Side-chain replacements in a minibinder against phosphoglycerate mutase

The target, phosphoglycerate mutase from Actinomycetes: MVTMNRIFLISHGATEAVREARFADDESLCGTTDPLETPSRVDEVRCGPERRCLETATVLGLTPVTDPGLSDLDCGSWRGRALAEVQEQDPAGLMAWLSDPDADAHGGETVRQLLARVGSWLDCLPDRGRIVAITSPSVVRAAIVHCVQAPPASFWRFDVAPLTLTHLYGGPGRWTLRETGHPLPPARTAPPS

The starting minibinder, of 86 residues: MSLEELIRRANNVKSIVDRDEAGEDSSDSGENADKIILRIAQLRSRASKLLEESKGSKNSKKFQRELSQLIDLLDDLIRRFAWRIL

Structure prediction before any mutation:
Amino acid sequence: MVTMNRIFLISHGATEAVREARFADDESLCGTTDPLETPSRVDEVRCGPERRCLETATVLGLTPVTDPGLSDLDCGSWRGRALAEVQEQDPAGLMAWLSDPDADAHGGETVRQLLARVGSWLDCLPDRGRIVAITSPSVVRAAIVHCVQAPPASFWRFDVAPLTLTHLYGGPGRWTLRETGHPLPPARTAPPS
Amino acid sequence: MSLEELIRRANNVKSIVDRDEAGEDSSDSGENADKIILRIAQLRSRASKLLEESKGSKNSKKFQRELSQLIDLLDDLIRRFAWRIL
């Protein structure tokens, strides 16, 4: 029969890399996070393999299975480097990365390769029902682009703030973007005294 | 490019970033986030190069201090805006 899944993508919490405008390496979450509510009646929880994704799951009270298909975009030699540093050392490379989906100046994944990996991840999911996936902004952007069948350059047109929800429903060739960019609401941890 | 022109362009981009953070309408440039971050990064590179060149010349300490302050401003703008592409 037709595969149908309801996917709740949650962007990981903030790290110092983002605050310092550095390409991610394997930083931990920074700051503290008040308890947040996550989607109810979830059949499966997955996350990217990165420390920031695993720590986000812990903060949210979730127990995920790691999934390499949810890995952040591989930024190759730019990993851990400041954006300003890359601009000074390879300005043409940075410009190409932001304008050409096939650019590979850093030697890692191109935007087009990420789109293919995330699209395959979505389209090859077995029928699982309701899935929470904790991942990176790049993966969320790629999932939206694939879902709405937008051109690859649209990748840069989606803002993904930390700890925000994107909701997709459907299956191969039939994905619908239900909502995106919603901050997770405060959790109802206990009734007031 | 002169220090005065760099400052003027940096203040223009600062206004764009400030309005973006406030949730206000339309950029004056009509540019998306990827283009705006490139403008900030390019200005920062130009300021850094000019500062390095000033160390090999007889430019005043005031000139170098203003360039350092400009670079600090541009670094602040990058930190505030780069999340939209990272």

The site on the target includes a hydrophobic patch formed by L83, L94, M95, W97, L98 and W156, the stretch from V18 to F23, and polar residues such as Q87, E88, R141, R157 and D159. The binder faces it mainly with its second and third helices. Every structure and every change in binding described here is a computed prediction, and none is a measurement.

Each mutant is made from and compared with the current lead, the best design so far, which at first is the starting sequence.

1. Would you keep the I85V mutant or drop it? Prediction: Either way; computed binding hardly shifts. Near the end of the binder's third helix, I85 rests against target L83, L98 and W156. Valine, one carbon smaller, gives up target L83, while binder L86 picks up target R22. The remaining hydrophobic contact seems sufficient. The current lead retains isoleucine.

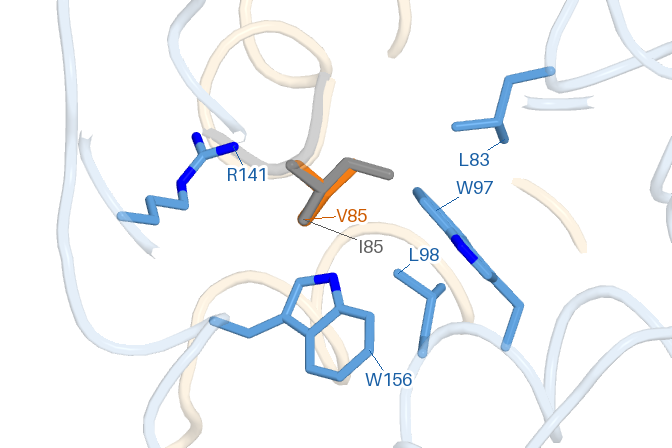
I85V with the old side chain in gray, the new one in orange, and target L83, W97, L98, R141 and W156 in blue. Each close-up shows one of several predicted models, with close polar atoms joined by dashes; the text counts only contacts that most of the models share.

2. Does L38F reduce the binder's affinity for the target? Prediction: Yes, it lowers the expected affinity. From the second helix, binder L38 nestles among target L94, M95 and L98, whereas phenylalanine meets only M95. The rigid ring probably fits this patch less well, hydrophobic though it is. Leucine stays.

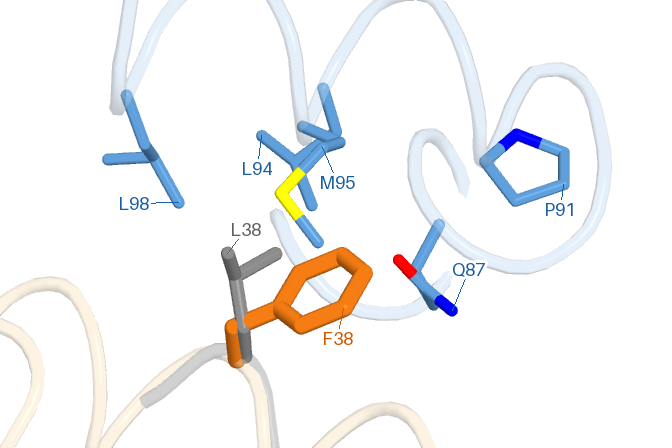
L38F beside target Q87, P91, L94, M95 and L98.

3. Does the R44E mutant bind more tightly than the current lead? Prediction: No, it is modelled to bind far less tightly. R44, in the binder's second helix, forms a salt bridge with target E88. The mutant cannot be placed reliably on the target, so its contacts are unknown, but reversing the charge plausibly turns attraction into repulsion. Arginine stays.

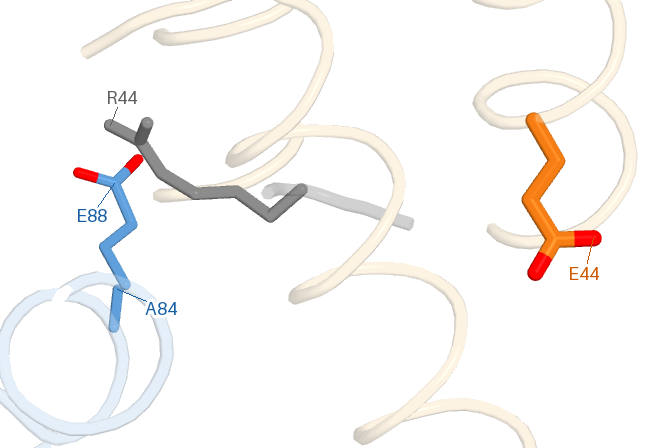
R44E near target A84 and E88, with the mutant laid onto the earlier design's pose.

4. If the current lead acquires R79K, which way would binding move? Prediction: Upward, most likely. In the third helix, binder R79 lies against target R19 and E20. Lysine leaves R19 and forms a salt bridge with E20, which suggests that it places the positive charge better, toward the acid and away from a like charge. R79K is carried forward.

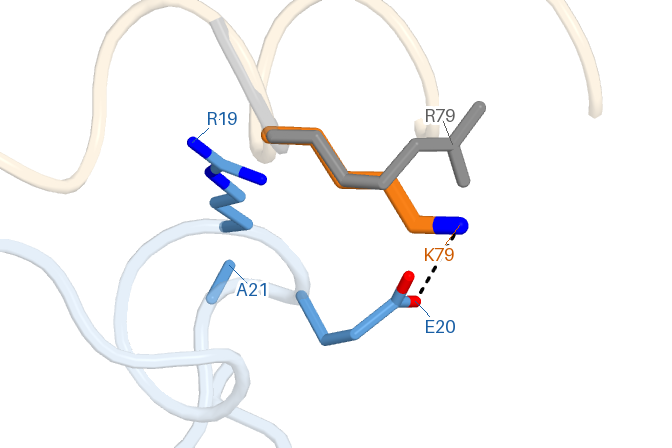
R79K beside target R19, E20 and A21.

5. Does A82Q cost anything in binding? Prediction: Yes, a large loss is expected. Binder A82, in the third helix, sits against target A21, while glutamine only grazes target V18 and the whole binder shifts. Binder D34 trades target W156 for a salt bridge with target R141, binder L38 moves from target M95 to Q87, and binder A41 moves from target Q87 to A84. There may be too little room for a long polar side chain in the original arrangement. Alanine stays.

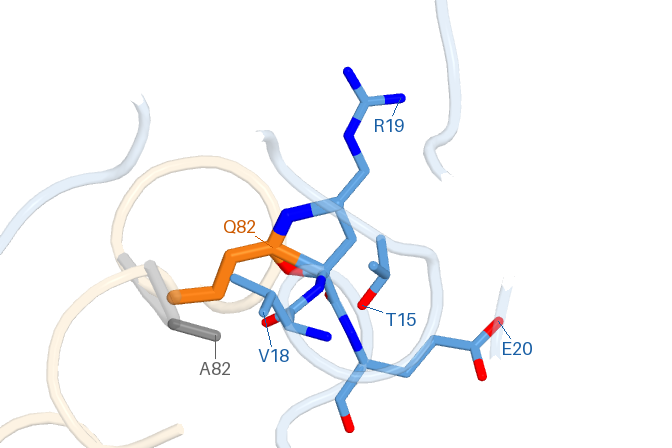
A82Q near target T15, V18, R19 and E20, with the old binder laid onto the new pose.

6. Is binding increased, decreased or unchanged by R84M together with I85V? Prediction: Computed binding is greatly decreased. In the third helix, binder R84 makes a backbone hydrogen bond to target R141 and a salt bridge with target D159. Methionine keeps the hydrogen bond and still touches D159, but has no charge to pair with it. Binder V85 holds target L98 but loses L83 and W156, and binder L86 gains target R22. Since I85V alone is neutral in mutant 1, the lost salt bridge is the likelier cause, though R84M is not tested alone. Neither replacement is kept.

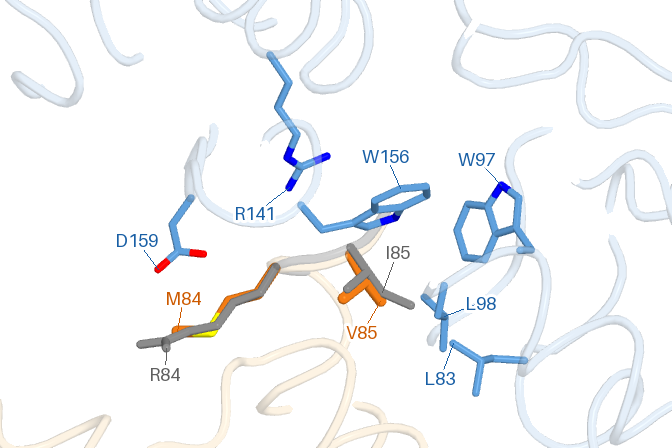
R84M and I85V with target L83, W97, L98, R141, W156 and D159.

7. Would you keep or drop a mutant carrying A82M and I85L? Prediction: Drop it; modelled binding suffers badly. Binder M82 retains target A21 and reaches target L83. Binder L85 loses that same leucine, keeps target L98 and W156, and adds a backbone hydrogen bond to target R141. Target A21 also gains binder I78 and loses binder L86. These exchanges do not explain so large a fall. Crowding at position 82 would agree with mutant 5, but the two replacements are not separated.

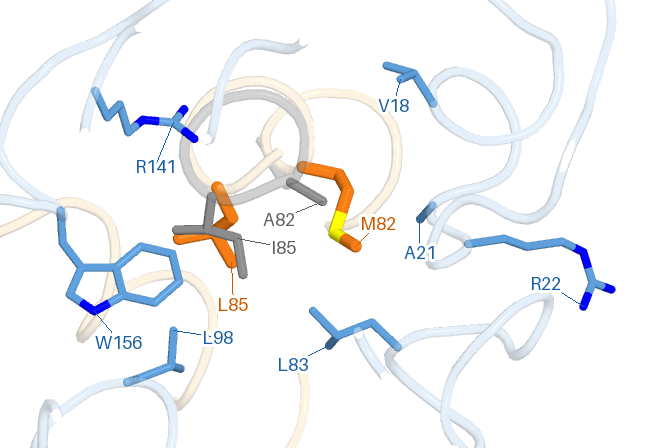
A82M and I85L with target A21, L83, L98, R141 and W156.

8. Do S48K and R84K together reduce affinity? Prediction: No, they raise the computed affinity. In the second helix, binder S48 only brushes target E88, while the longer, positive lysine forms a salt bridge with it. Binder K84 preserves arginine's salt bridge with target D159 and backbone hydrogen bond to target R141. Binder D20 comes near target D159, a like charge, yet the balance is favorable. The new salt bridge is a plausible reason, although either replacement could contribute. Both are carried forward.

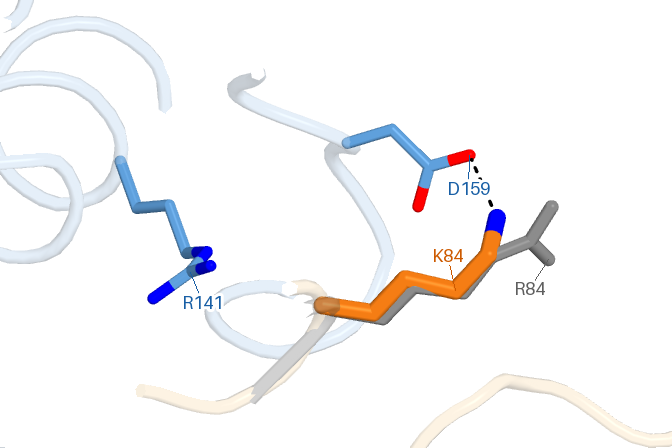
R84K beside target R141 and D159.

9. Does the mutant with Q42M and L86V bind more tightly than the current lead? Prediction: No, it is expected to bind less tightly. Binder Q42, in the second helix, skims target Q87 and M95, and methionine skims only Q87. At the binder's C-terminus, valine keeps leucine's contacts with target A21 and F23 and adds target R22 and L83. The contacts offer no clear explanation, and touching more residues need not mean a better fit. Both replacements are dropped.

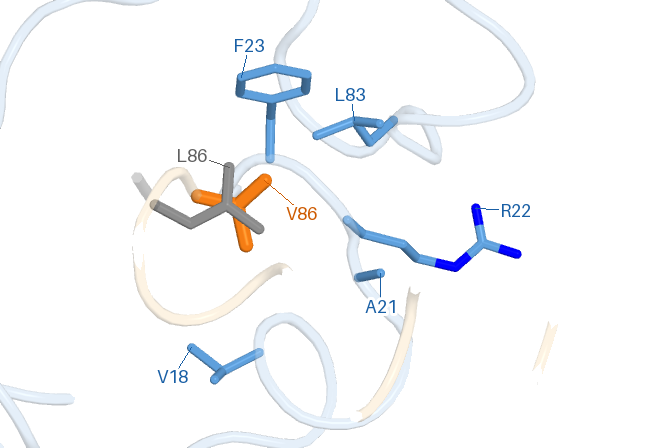
L86V among target V18, A21, R22, F23 and L83.

10. If the current lead takes on Q69D, where would binding go? Prediction: Probably nowhere; computed binding stays flat. Position 69, in the binder's third helix, has no lasting contact with the target as either residue, so the new charge presumably has little to act on. The current lead stands.

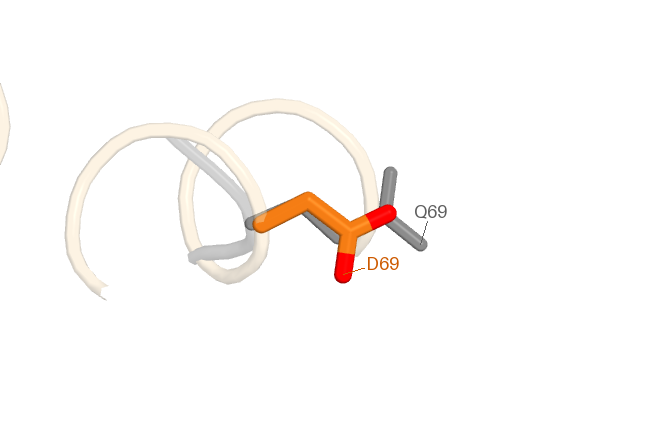
Q69D, with no target residue close enough to be drawn.

11. Do N32Q and K84L cost anything in binding? Prediction: Yes, the modelled loss is large. Binder N32, in a loop, leans on target R157, which glutamine scarcely reaches. Leucine at binder position 84 keeps the backbone hydrogen bond to target R141 and still touches target D159, but the salt bridge disappears. Binder I85 loses target W97, and binder D20 is no longer close to target D159. The parallel with mutant 6 points to a need for positive charge at 84, though both mutants carry a second replacement. Neither N32Q nor K84L is kept.

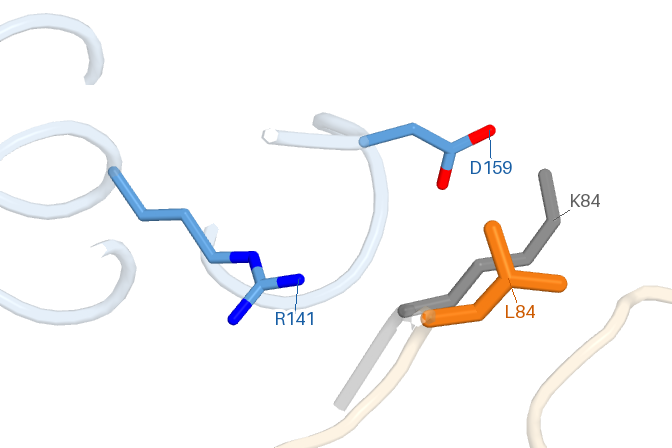
K84L beside target R141 and D159.

12. Would you class binding with D34A and A41L as increased, decreased or unchanged? Prediction: An increase is expected. Both positions lie in the binder's second helix. Alanine at 34 touches target L98 and W156 as aspartate does, without holding a charge against hydrophobic groups. At 41, alanine meets only target Q87, while leucine also reaches target L83 and A84. Binder G30 gains a backbone hydrogen bond to target R157, binder S45 a hydrogen bond to target E88, and binder L86 a contact with target L83. In exchange, binder I37 loses target L83, binder L38 loses target L94, and binder K48 loses its salt bridge with target E88. A better hydrophobic match may underlie the gain, but the credit cannot be divided. Both replacements are carried forward.

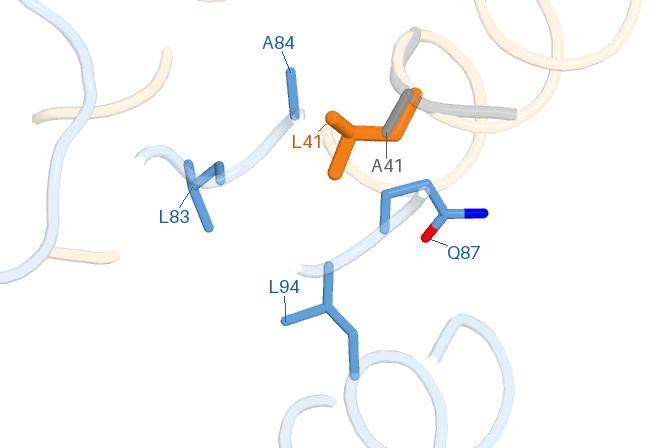
A41L among target L83, A84, Q87 and L94.

13. On this new lead, would you keep I85V or drop it? Prediction: Either way; modelled binding is about the same. Binder I85 now touches target L83, W97, L98 and W156, of which valine retains L98 and W156. The hydrogen bond from binder G30 to target R157 also goes, which suggests that these lost contacts matter little. Isoleucine stays.

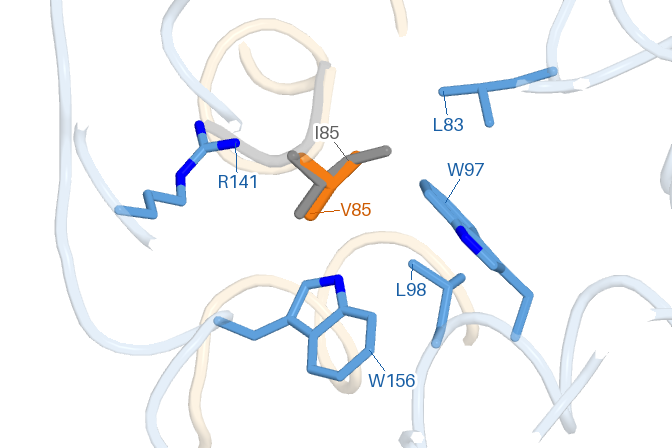
I85V with target L83, W97, L98, R141 and W156.

14. Does E53A combined with I85V reduce affinity? Prediction: No, the expected affinity is left much as it is. Binder position 53, in the second helix, makes no persistent contact with the target before or after. Binder V85 again keeps target L98 and W156 while losing L83 and W97. The salt bridge from binder K79 to target E20, absent in the current lead, returns without an evident net benefit. Neither replacement is adopted.

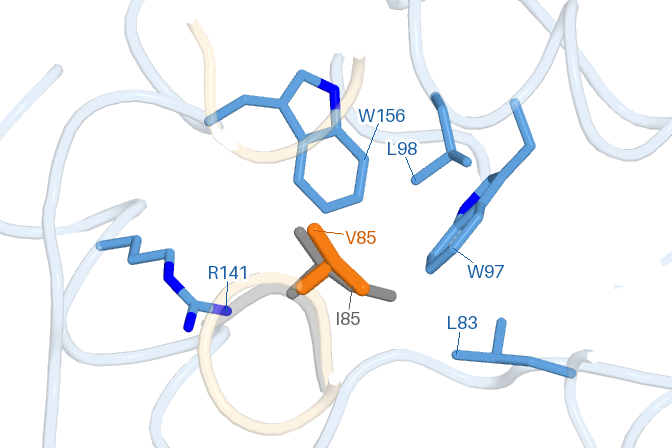
I85V, from the mutant that also carries E53A, near target L83, W97, L98, R141 and W156.

15. Does the G56A mutant bind more tightly than the current lead? Prediction: No, it is computed to bind about as tightly. Alanine generally suits a helix better than glycine does, but neither engages the target from this point in the binder's second helix. Glycine stays.

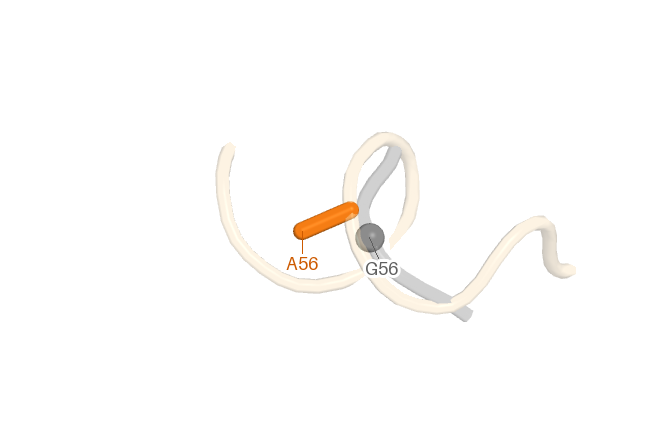
G56A, with no target residue near enough to appear.

16. If the current lead acquires I36V and K62A, which way would binding move? Prediction: Probably neither way; modelled binding stays level. Binder positions 36 and 62, in the second and third helices respectively, have no stable contact with the target in either form, which likely explains why shortening them matters so little. The current lead stands.

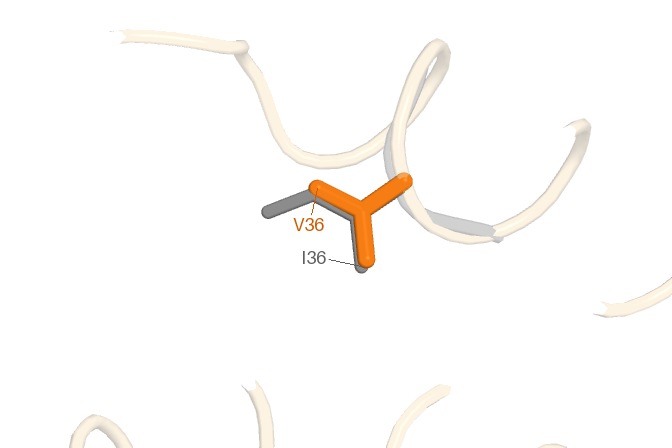
I36V, with no target residue within drawing range.

17. Do I40M and I85V cost anything in binding? Prediction: No real cost; binding is expected to hold. Neither isoleucine nor methionine at 40, in the binder's second helix, settles against the target. Binder V85 keeps only target L98, losing L83, W97 and W156, and binder G30 loses its hydrogen bond to target R157. Position 85 again appears tolerant of a smaller branched side chain. Neither replacement is adopted.

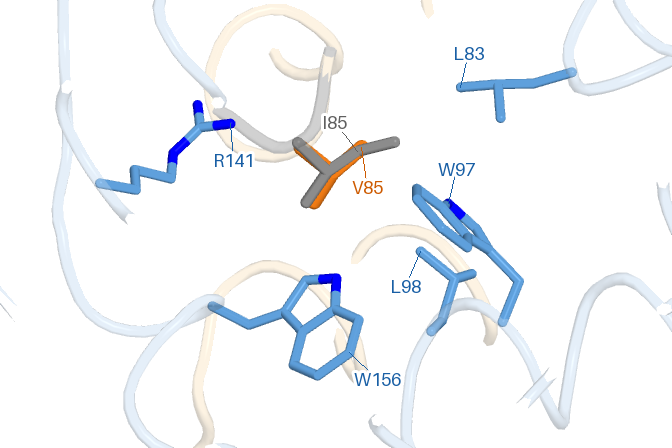
I85V, from the mutant that also carries I40M, near target L83, W97, L98, R141 and W156.

18. Is binding increased, decreased or unchanged by K79F with L86Y? Prediction: Computed binding is sharply decreased. Phenylalanine at binder position 79 leaves target E20 for A14 and R19. Tyrosine at 86 keeps target A21 and R22 but exchanges F23 and L83 for V18, adding a hydrogen bond to the backbone of target R22 and a backbone hydrogen bond to target R141. The binder shifts, bringing its I37 to target L83 and its L38 to target L83 and A84. Meanwhile binder G30 and N32 lose target R157, and binder A34 loses target W156. Aromatic bulk, the lost charge or both may displace it. The mutant is dropped.

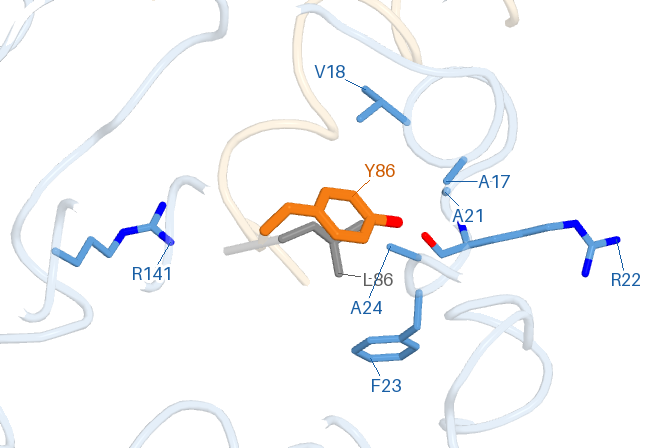
L86Y among target V18, A21, R22, F23 and R141.

The best design overall is mutant 12, which carries D34A, A41L, S48K, R79K and R84K. It is predicted to bind far better than the starting design, and its interface is modelled with confidence.

Its sequence: MSLEELIRRANNVKSIVDRDEAGEDSSDSGENAAKIILRILQLRSRAKKLLEESKGSKNSKKFQRELSQLIDLLDDLIKRFAWKIL

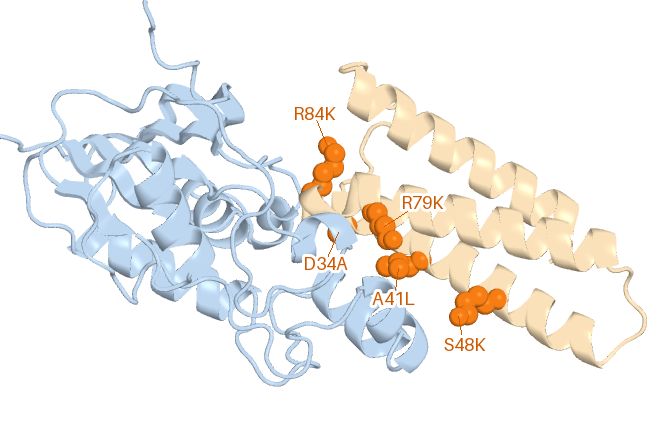
The whole final complex, with the target in pale blue, the binder in pale orange and the side chains that differ from the start as orange spheres.

The predictions favor a binder that sets positive side chains opposite the target's acids: arginine at 44 for target E88, lysine at 79 for target E20, and lysine or arginine at 84 for target D159. Lysine at 48 belongs to a favorable pair of replacements, although its salt bridge does not persist in the best design.

Alongside these charges, they favor well-fitted nonpolar side chains. Binder A34, L38, L41 and I85 cover the target's patch of L83, M95, W97, L98 and W156, with valine serving about as well at 85. Binder A82 and L86 meet the target around A21. Binder W83 lies along target D159 to A161, though no mutant tests it.

The predictions argue against an acid at binder position 44 and against phenylalanine at 38 or glutamine at 82. Less certainly, because the evidence comes from paired replacements, they also argue against an uncharged residue at 84, methionine at 82 with leucine at 85, methionine at 42 with valine at 86, and aromatic rings at both 79 and 86. The replacements tried away from the interface, at binder positions 36, 40, 53, 56, 62 and 69, leave predicted binding essentially unchanged.